Fitting a minibinder to an acidic site on a crystallin-type protein

How does a small helical protein grip a surface crowded with negative charge? Carboxylates are comfortable in water, so a binder that covers them has to replace the hydrogen bonds they give up. The target here, a beta/gamma crystallin 'Greek key' domain-containing protein from Strophariaceae, poses this problem at a site built mostly of loops, where acidic and nonpolar side chains lie close together.

Target sequence: MHFTTKFSSLLLAIAASAFPAQAAVVSRHELAELSVVFFDDVSLTGASFSPDSLVQGVCNTLPGTWLDRAESVKVGPGFACTFFEFQGCEGPGTSLSGTVNELPMPSLYDNTESFSCNKQI

Starting minibinder, 67 residues: SAKAQRLRRKFPHPRVQRILRRFVERIDQIFAGLSPAEAQRQKDAWLDALEPSMAKKQARLERFARQ

All structures and mutation effects described here come from computational prediction, not measurement.

At the start, the binder's helix 2 faces target D68, E71, E102 and D110, and its helix 3 faces target F86, E90, N111 and E113. Both helices touch target M105 and P106. Each step mutates the current lead, the best binder so far, and only improvements are carried forward.

Step 1. Is the variant with W46→V and K57→G predicted to gain or lose affinity compared with the starting design?

Prediction: It loses a great deal. In helix 3 of the lead, W46 rests on target M105, while K57 forms salt bridges with target D68 and E113 and hydrogen bonds with target E85 and N111. The variant cannot be placed reliably on the target, and this step does not separate the two mutations.

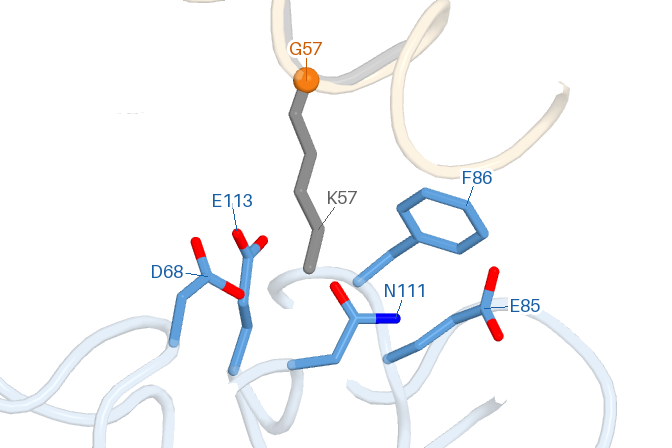
K57→G beside target D68, E85, F86, N111 and E113, with the old side chain gray, the new one orange and target residues blue. Only one of the repeated predictions is pictured each time, with dashes for its possible hydrogen bonds; some don't hold up in repeat predictions, and the text doesn't count them.

Step 2. Does the R60→Y variant lose predicted affinity?

Prediction: No, it gains substantially and becomes the current lead. In helix 3, R60 pairs with target E90 and E113. Tyrosine instead lies against target F86 and hydrogen-bonds to the backbone of target Q87. Elsewhere, binder R15 gains salt bridges to target D68 and E113, and binder K56 loses its bridge to target E90. An aromatic ring with a polar tip seems to suit this spot, though the rearranged charges may also contribute.

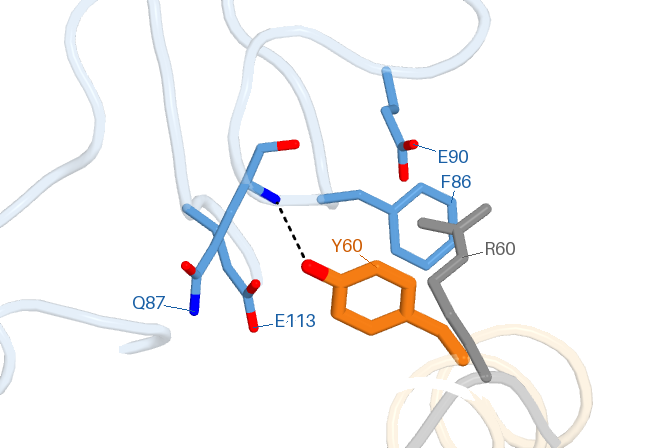
R60→Y with target F86, Q87, E90 and E113.

Step 3. Should we expect K57→V to bind worse than the current lead?

Prediction: Yes, far worse, and no dependable bound structure emerges. Lysine runs along target F86 and brings its amine to target D68, E113 and nearby backbone oxygens. Valine is short and nonpolar, so it presumably leaves that oxygen-rich pocket unsatisfied.

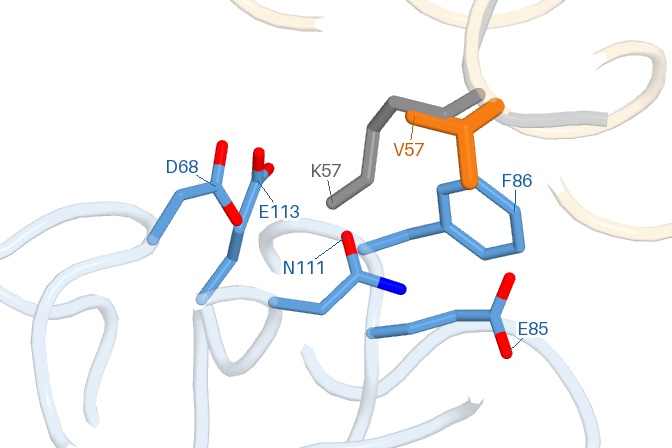
K57→V with target D68, F86, N111 and E113.

Step 4. Do R15→N and R22→E together tend to improve or spoil modelled binding?

Prediction: They spoil it badly. Both arginines sit in helix 2, where R15 pairs with target D68 and E113, and R22 with target D41, E71 and D110. Removing both positive charges and adding a negative one plausibly causes repulsion, but the variant's placement is too uncertain to show this.

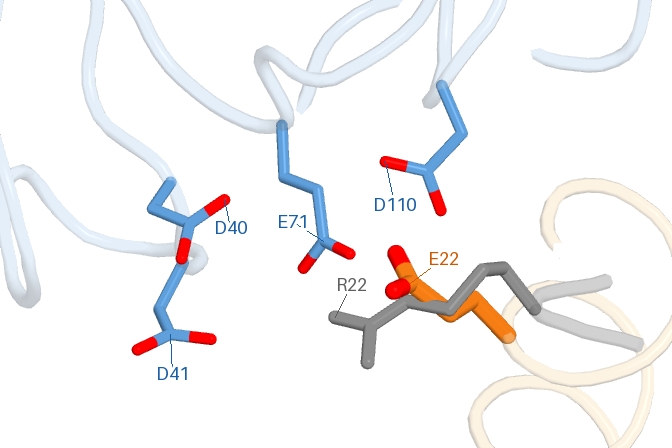
R22→E with target D40, D41, E71 and D110.

Step 5. Say we put K57→S into the binder. Gain, loss, or no real change in computed binding?

Prediction: A large loss, with no convincing docked arrangement. Serine can form hydrogen bonds, but it lacks the charge and length that let lysine join target D68 and E113. Polarity alone appears insufficient.

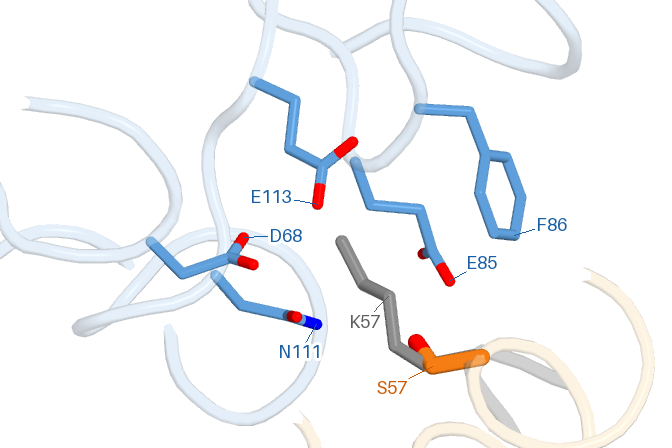
K57→S with target D68, E85, N111 and E113.

Step 6. With I19→K and R22→H, does predicted affinity rise or fall?

Prediction: It falls steeply, and the binding geometry is unresolved. In helix 2 of the lead, I19 lies against target D68. Lysine might seem a natural partner for that acid, but it arrives with a shorter, mostly neutral histidine in place of the salt-bridging R22. Either mutation, or both, could be responsible.

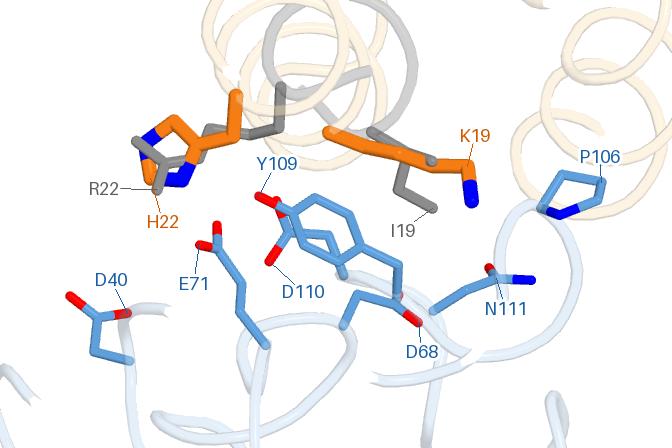
I19→K and R22→H with target D40, D68, E71, D110 and N111.

Step 7. Does K56→R cost the binder predicted affinity?

Prediction: No, it gains, and the mutation joins Y60 in the current lead. Both side chains form a salt bridge from helix 3 to target E85. Arginine's broader charged group may meet the carboxylate more favorably, although the contacts do not explain the difference.

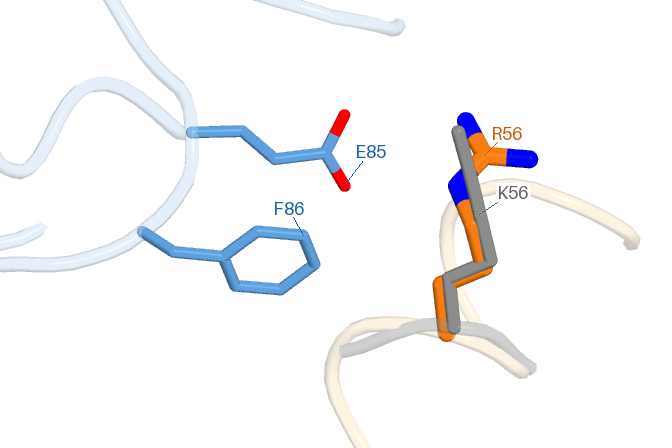
K56→R with target E85 and F86.

Step 8. Is F23→Y expected to bind worse than the current lead?

Prediction: No, about the same, so the lead keeps F23. This helix 2 ring sits against target M105, P106 and Y109. Tyrosine still touches M105 and Y109 and adds hydrogen bonds to the target backbone at P106 and Y109. These may only repay the cost of taking its hydroxyl out of water.

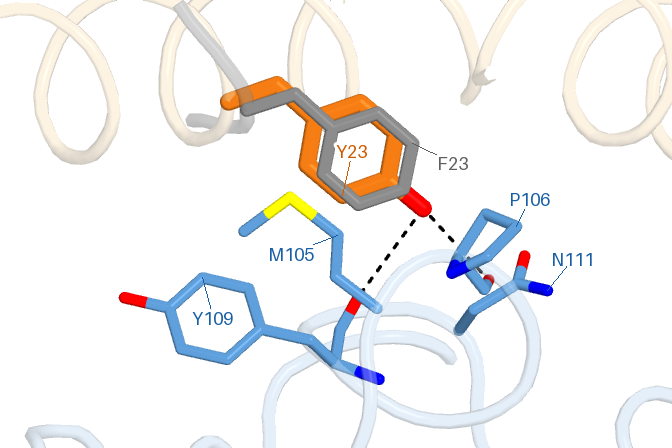
F23→Y with target M105, P106, Y109 and N111.

Step 9. Does combining R22→P with F64→Y help or harm modelled binding?

Prediction: It harms it severely, leaving no trustworthy model of the complex. Proline cannot replace arginine's salt bridges to target D41, E71 and D110, and it may distort helix 2. Binder F64, in helix 3, has no consistent target contact, so proline is the likelier cause, though it is not tested alone.

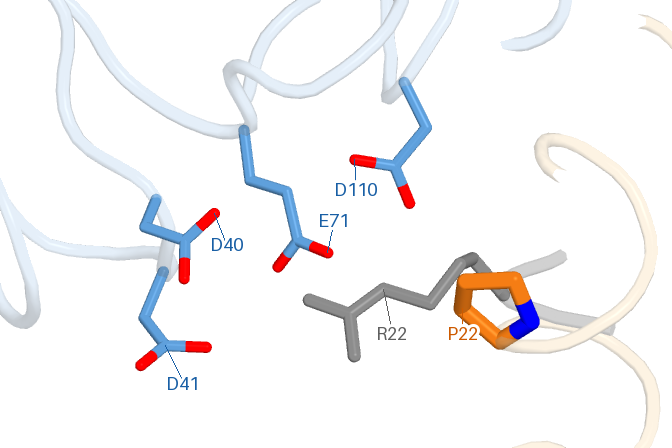
R22→P with target D40, D41, E71 and D110.

Step 10. Suppose we introduce R22→G and R56→V. Gain, loss, or little change in predicted binding?

Prediction: No real change, and the lead stands. Glycine gives up the arginine's salt bridges and only grazes target Y109 and D110. Valine trades the bridge to target E85 for contact with target F86, and binder S53 loses its hydrogen bond to target N111. The new nonpolar contact may compensate, but the contacts do not fully explain this tolerance.

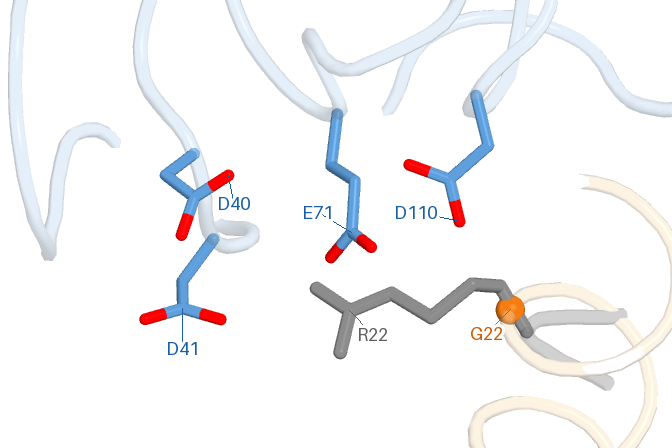
R22→G with target D40, D41, E71 and D110.

Step 11. Does the variant with W46→V and L50→W gain or lose computed affinity?

Prediction: It loses heavily. The pair moves tryptophan one turn along helix 3. W50 touches target M105 and P106, as leucine does, but V46 no longer holds on to M105, and binder F23 also loses that contact. Where the bulk sits around this methionine seems to matter, although neither mutation is isolated.

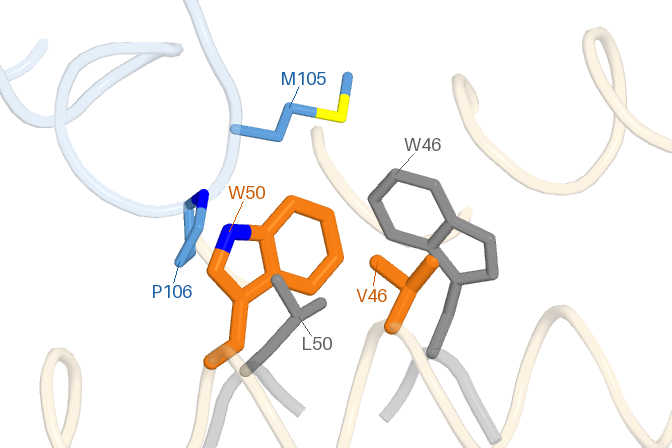
W46→V and L50→W with target M105 and P106.

Step 12. Is predicted affinity lost with R22→A and F23→L?

Prediction: Yes, much of it. Alanine still touches target D110 but forms no salt bridges. Leucine keeps target M105 and Y109 but misses P106, and binder L50 slips away from target M105. Weakening the charged and nonpolar contacts together may be more than the interface can absorb.

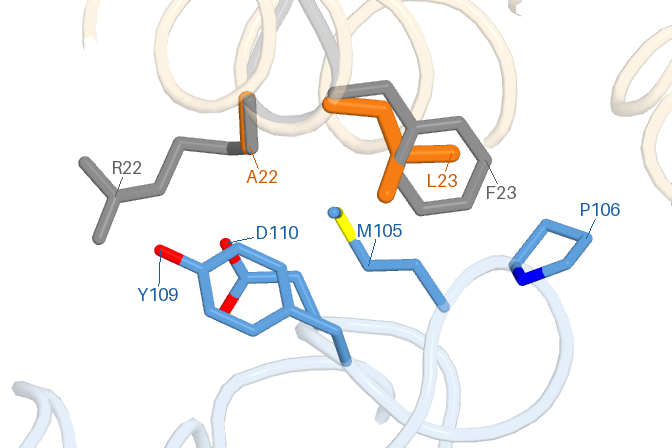
R22→A and F23→L with target M105, P106, Y109 and D110.

Step 13. Would we expect weaker binding from L50→K?

Prediction: Yes, far weaker. Leucine covers target M105 and P106, whereas lysine keeps only P106, adding a hydrogen bond to its backbone. Binder R22, F23 and S53 also lose contacts with target D41, Y109 and N111, respectively. A charge probably fits poorly in this nonpolar patch, however acidic the surroundings.

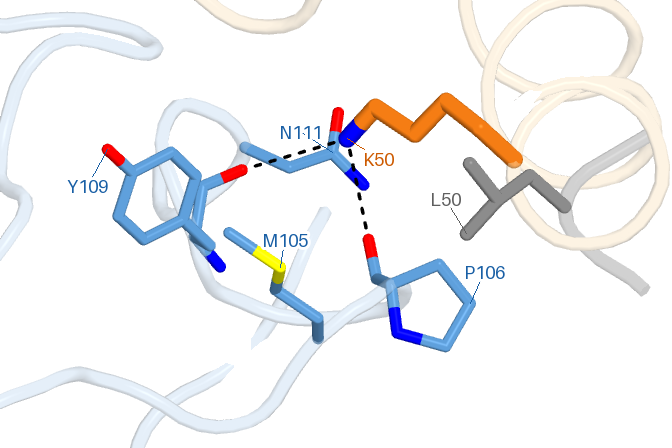
L50→K with target M105, P106, Y109 and N111.

Step 14. Does K57→Y tend to improve or spoil computed binding?

Prediction: It spoils it greatly, and the binder finds no well-defined position. A ring could in principle lie against target F86, but it offers no positive charge to target D68 and E113. Valine, serine and tyrosine all fare badly here, suggesting that the pocket needs a slender cation.

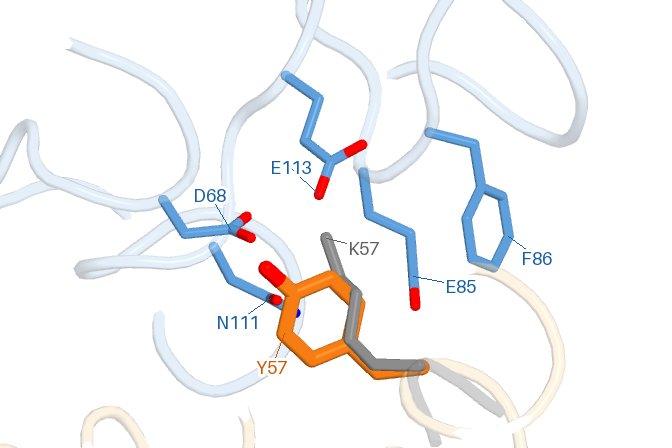
K57→Y with target D68, E85, F86 and E113.

Step 15. Say we make R18→E. Is modelled binding stronger, weaker or unchanged?

Prediction: Much weaker, with no reliable bound arrangement. In helix 2 of the lead, R18 donates a hydrogen bond to the backbone of target D68. Glutamate cannot do this, and it is probably repelled by nearby target D40 and D110.

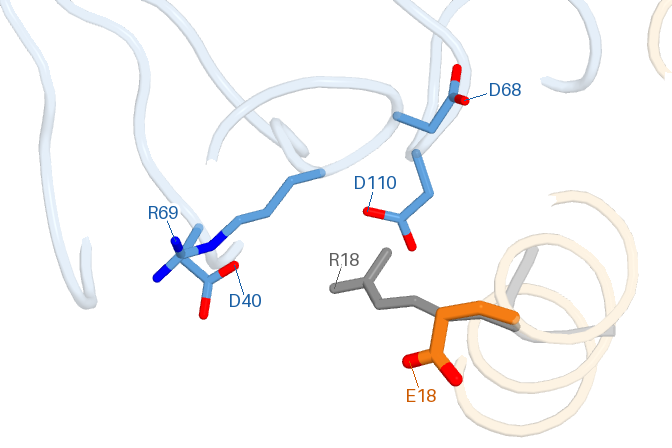
R18→E with target D40, D68, R69 and D110.

Step 16. Does R15→W raise or lower predicted affinity?

Prediction: It lowers it sharply. Tryptophan keeps contact with target L67 and hydrogen-bonds to target D68, but arginine's salt bridges to target D68 and E113 disappear. Binder F23 and L50 also lose some nonpolar contact. A neutral hydrogen bond seems a poor substitute for charge here.

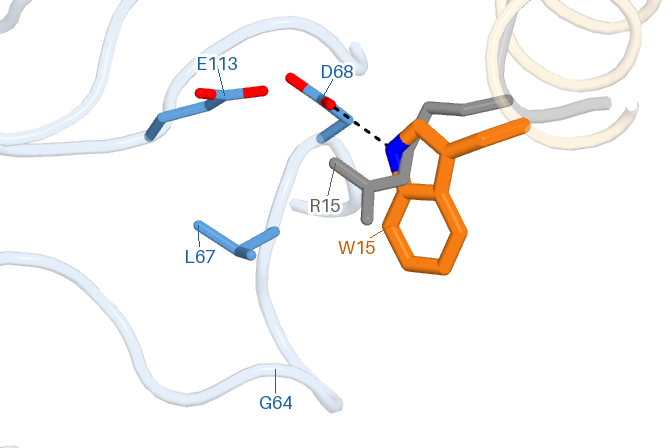
R15→W with target G64, L67, D68 and E113.

Step 17. Does the variant with R22→H alone lose computed affinity?

Prediction: Yes, it does. Histidine touches and hydrogen-bonds to target D110, but the salt bridges to target D41, E71 and D110 are gone. Binder F23 also loses target Y109, and binder L50 loses target M105. Since glycine is tolerated here alongside R56→V, the missing charge may be only part of the reason.

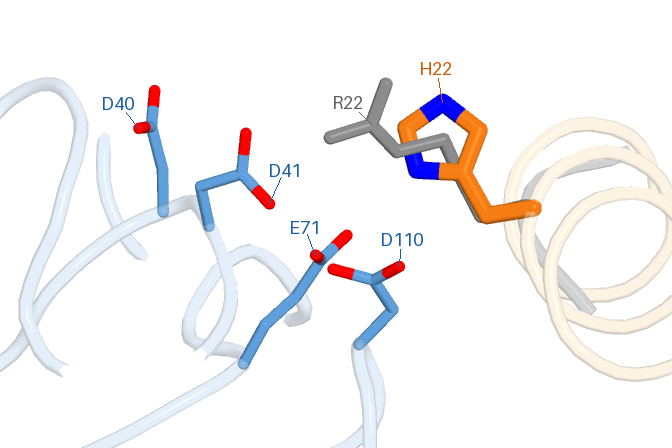
R22→H with target D40, D41, E71 and D110.

Step 18. Should the variant with I27→L and S53→V be expected to bind worse than the current lead?

Prediction: No, far better, and both mutations enter the lead. In helix 3, valine gives up serine's hydrogen bonds to target P106 and N111 and nestles against target P106 and S107. In helix 2, leucine only brushes target M105, which isoleucine contacts more fully. Binder R18 gains a salt bridge to target D40 and binder I19 reaches target N111, while some other contacts loosen. A better nonpolar fit at position 53 is plausible, but the credit belongs to the pair.

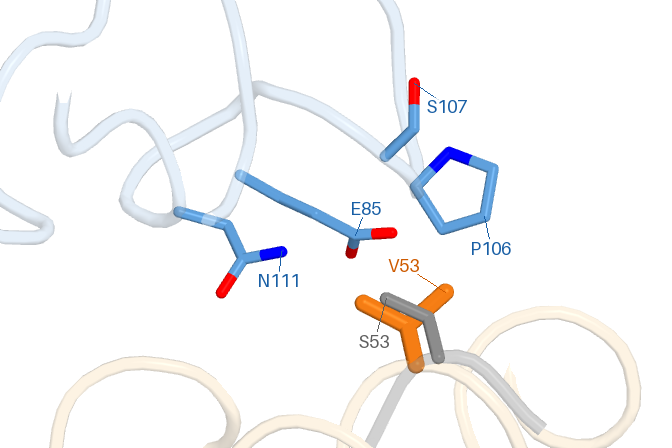
S53→V with target E85, P106, S107 and N111.

Step 19. Does R15→F improve or spoil predicted binding?

Prediction: It spoils it, so R15 stays. Phenylalanine makes only glancing contact with target L67 and D68 and cannot form salt bridges with target D68 and E113. Binder Y60 also loses its hydrogen bond to target Q87. As with tryptophan, a ring apparently cannot replace the charge.

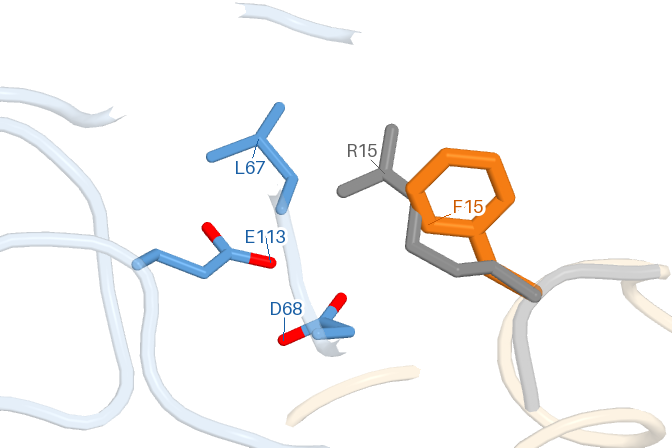
R15→F with target L67, D68 and E113.

The best design overall is the lead from step 18, which carries I27→L, S53→V, K56→R and R60→Y. It has a confidently modelled interface and is predicted to bind far better than the start.

Final sequence: SAKAQRLRRKFPHPRVQRILRRFVERLDQIFAGLSPAEAQRQKDAWLDALEPVMARKQAYLERFARQ

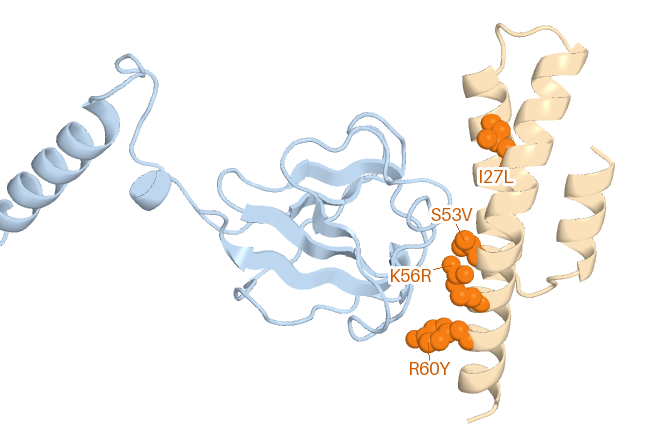
The whole final complex, with the target pale blue, the binder pale orange and the side chains that differ from the start as orange spheres.

What, then, does this target want? The predictions favor long, positive side chains facing its acids, above all binder K57 and R15 at target D68 and E113. They also favor arginine over glutamate at binder position 18, and over lysine at position 56, beside target E85. Binder R22 pairs with target D41 and E71, though one double mutant manages without it. Binder R26 pairs with target E102 but is never varied.

Around target M105, P106 and S107, the predictions favor a nonpolar cover: phenylalanine or tyrosine at binder position 23, along with W46, L50 and the combination of V53 and L27. At target F86 and Q87, they favor tyrosine at binder position 60, even at the expense of salt bridges.

The changes they disfavor in the binder are neutral replacements for K57 or R15, acids or proline on the contact face of helix 2, a charge at position 50, and shifting the tryptophan from 46 to 50. In these models, each side chain does best when it matches its own patch of the target, whatever the site's overall charge.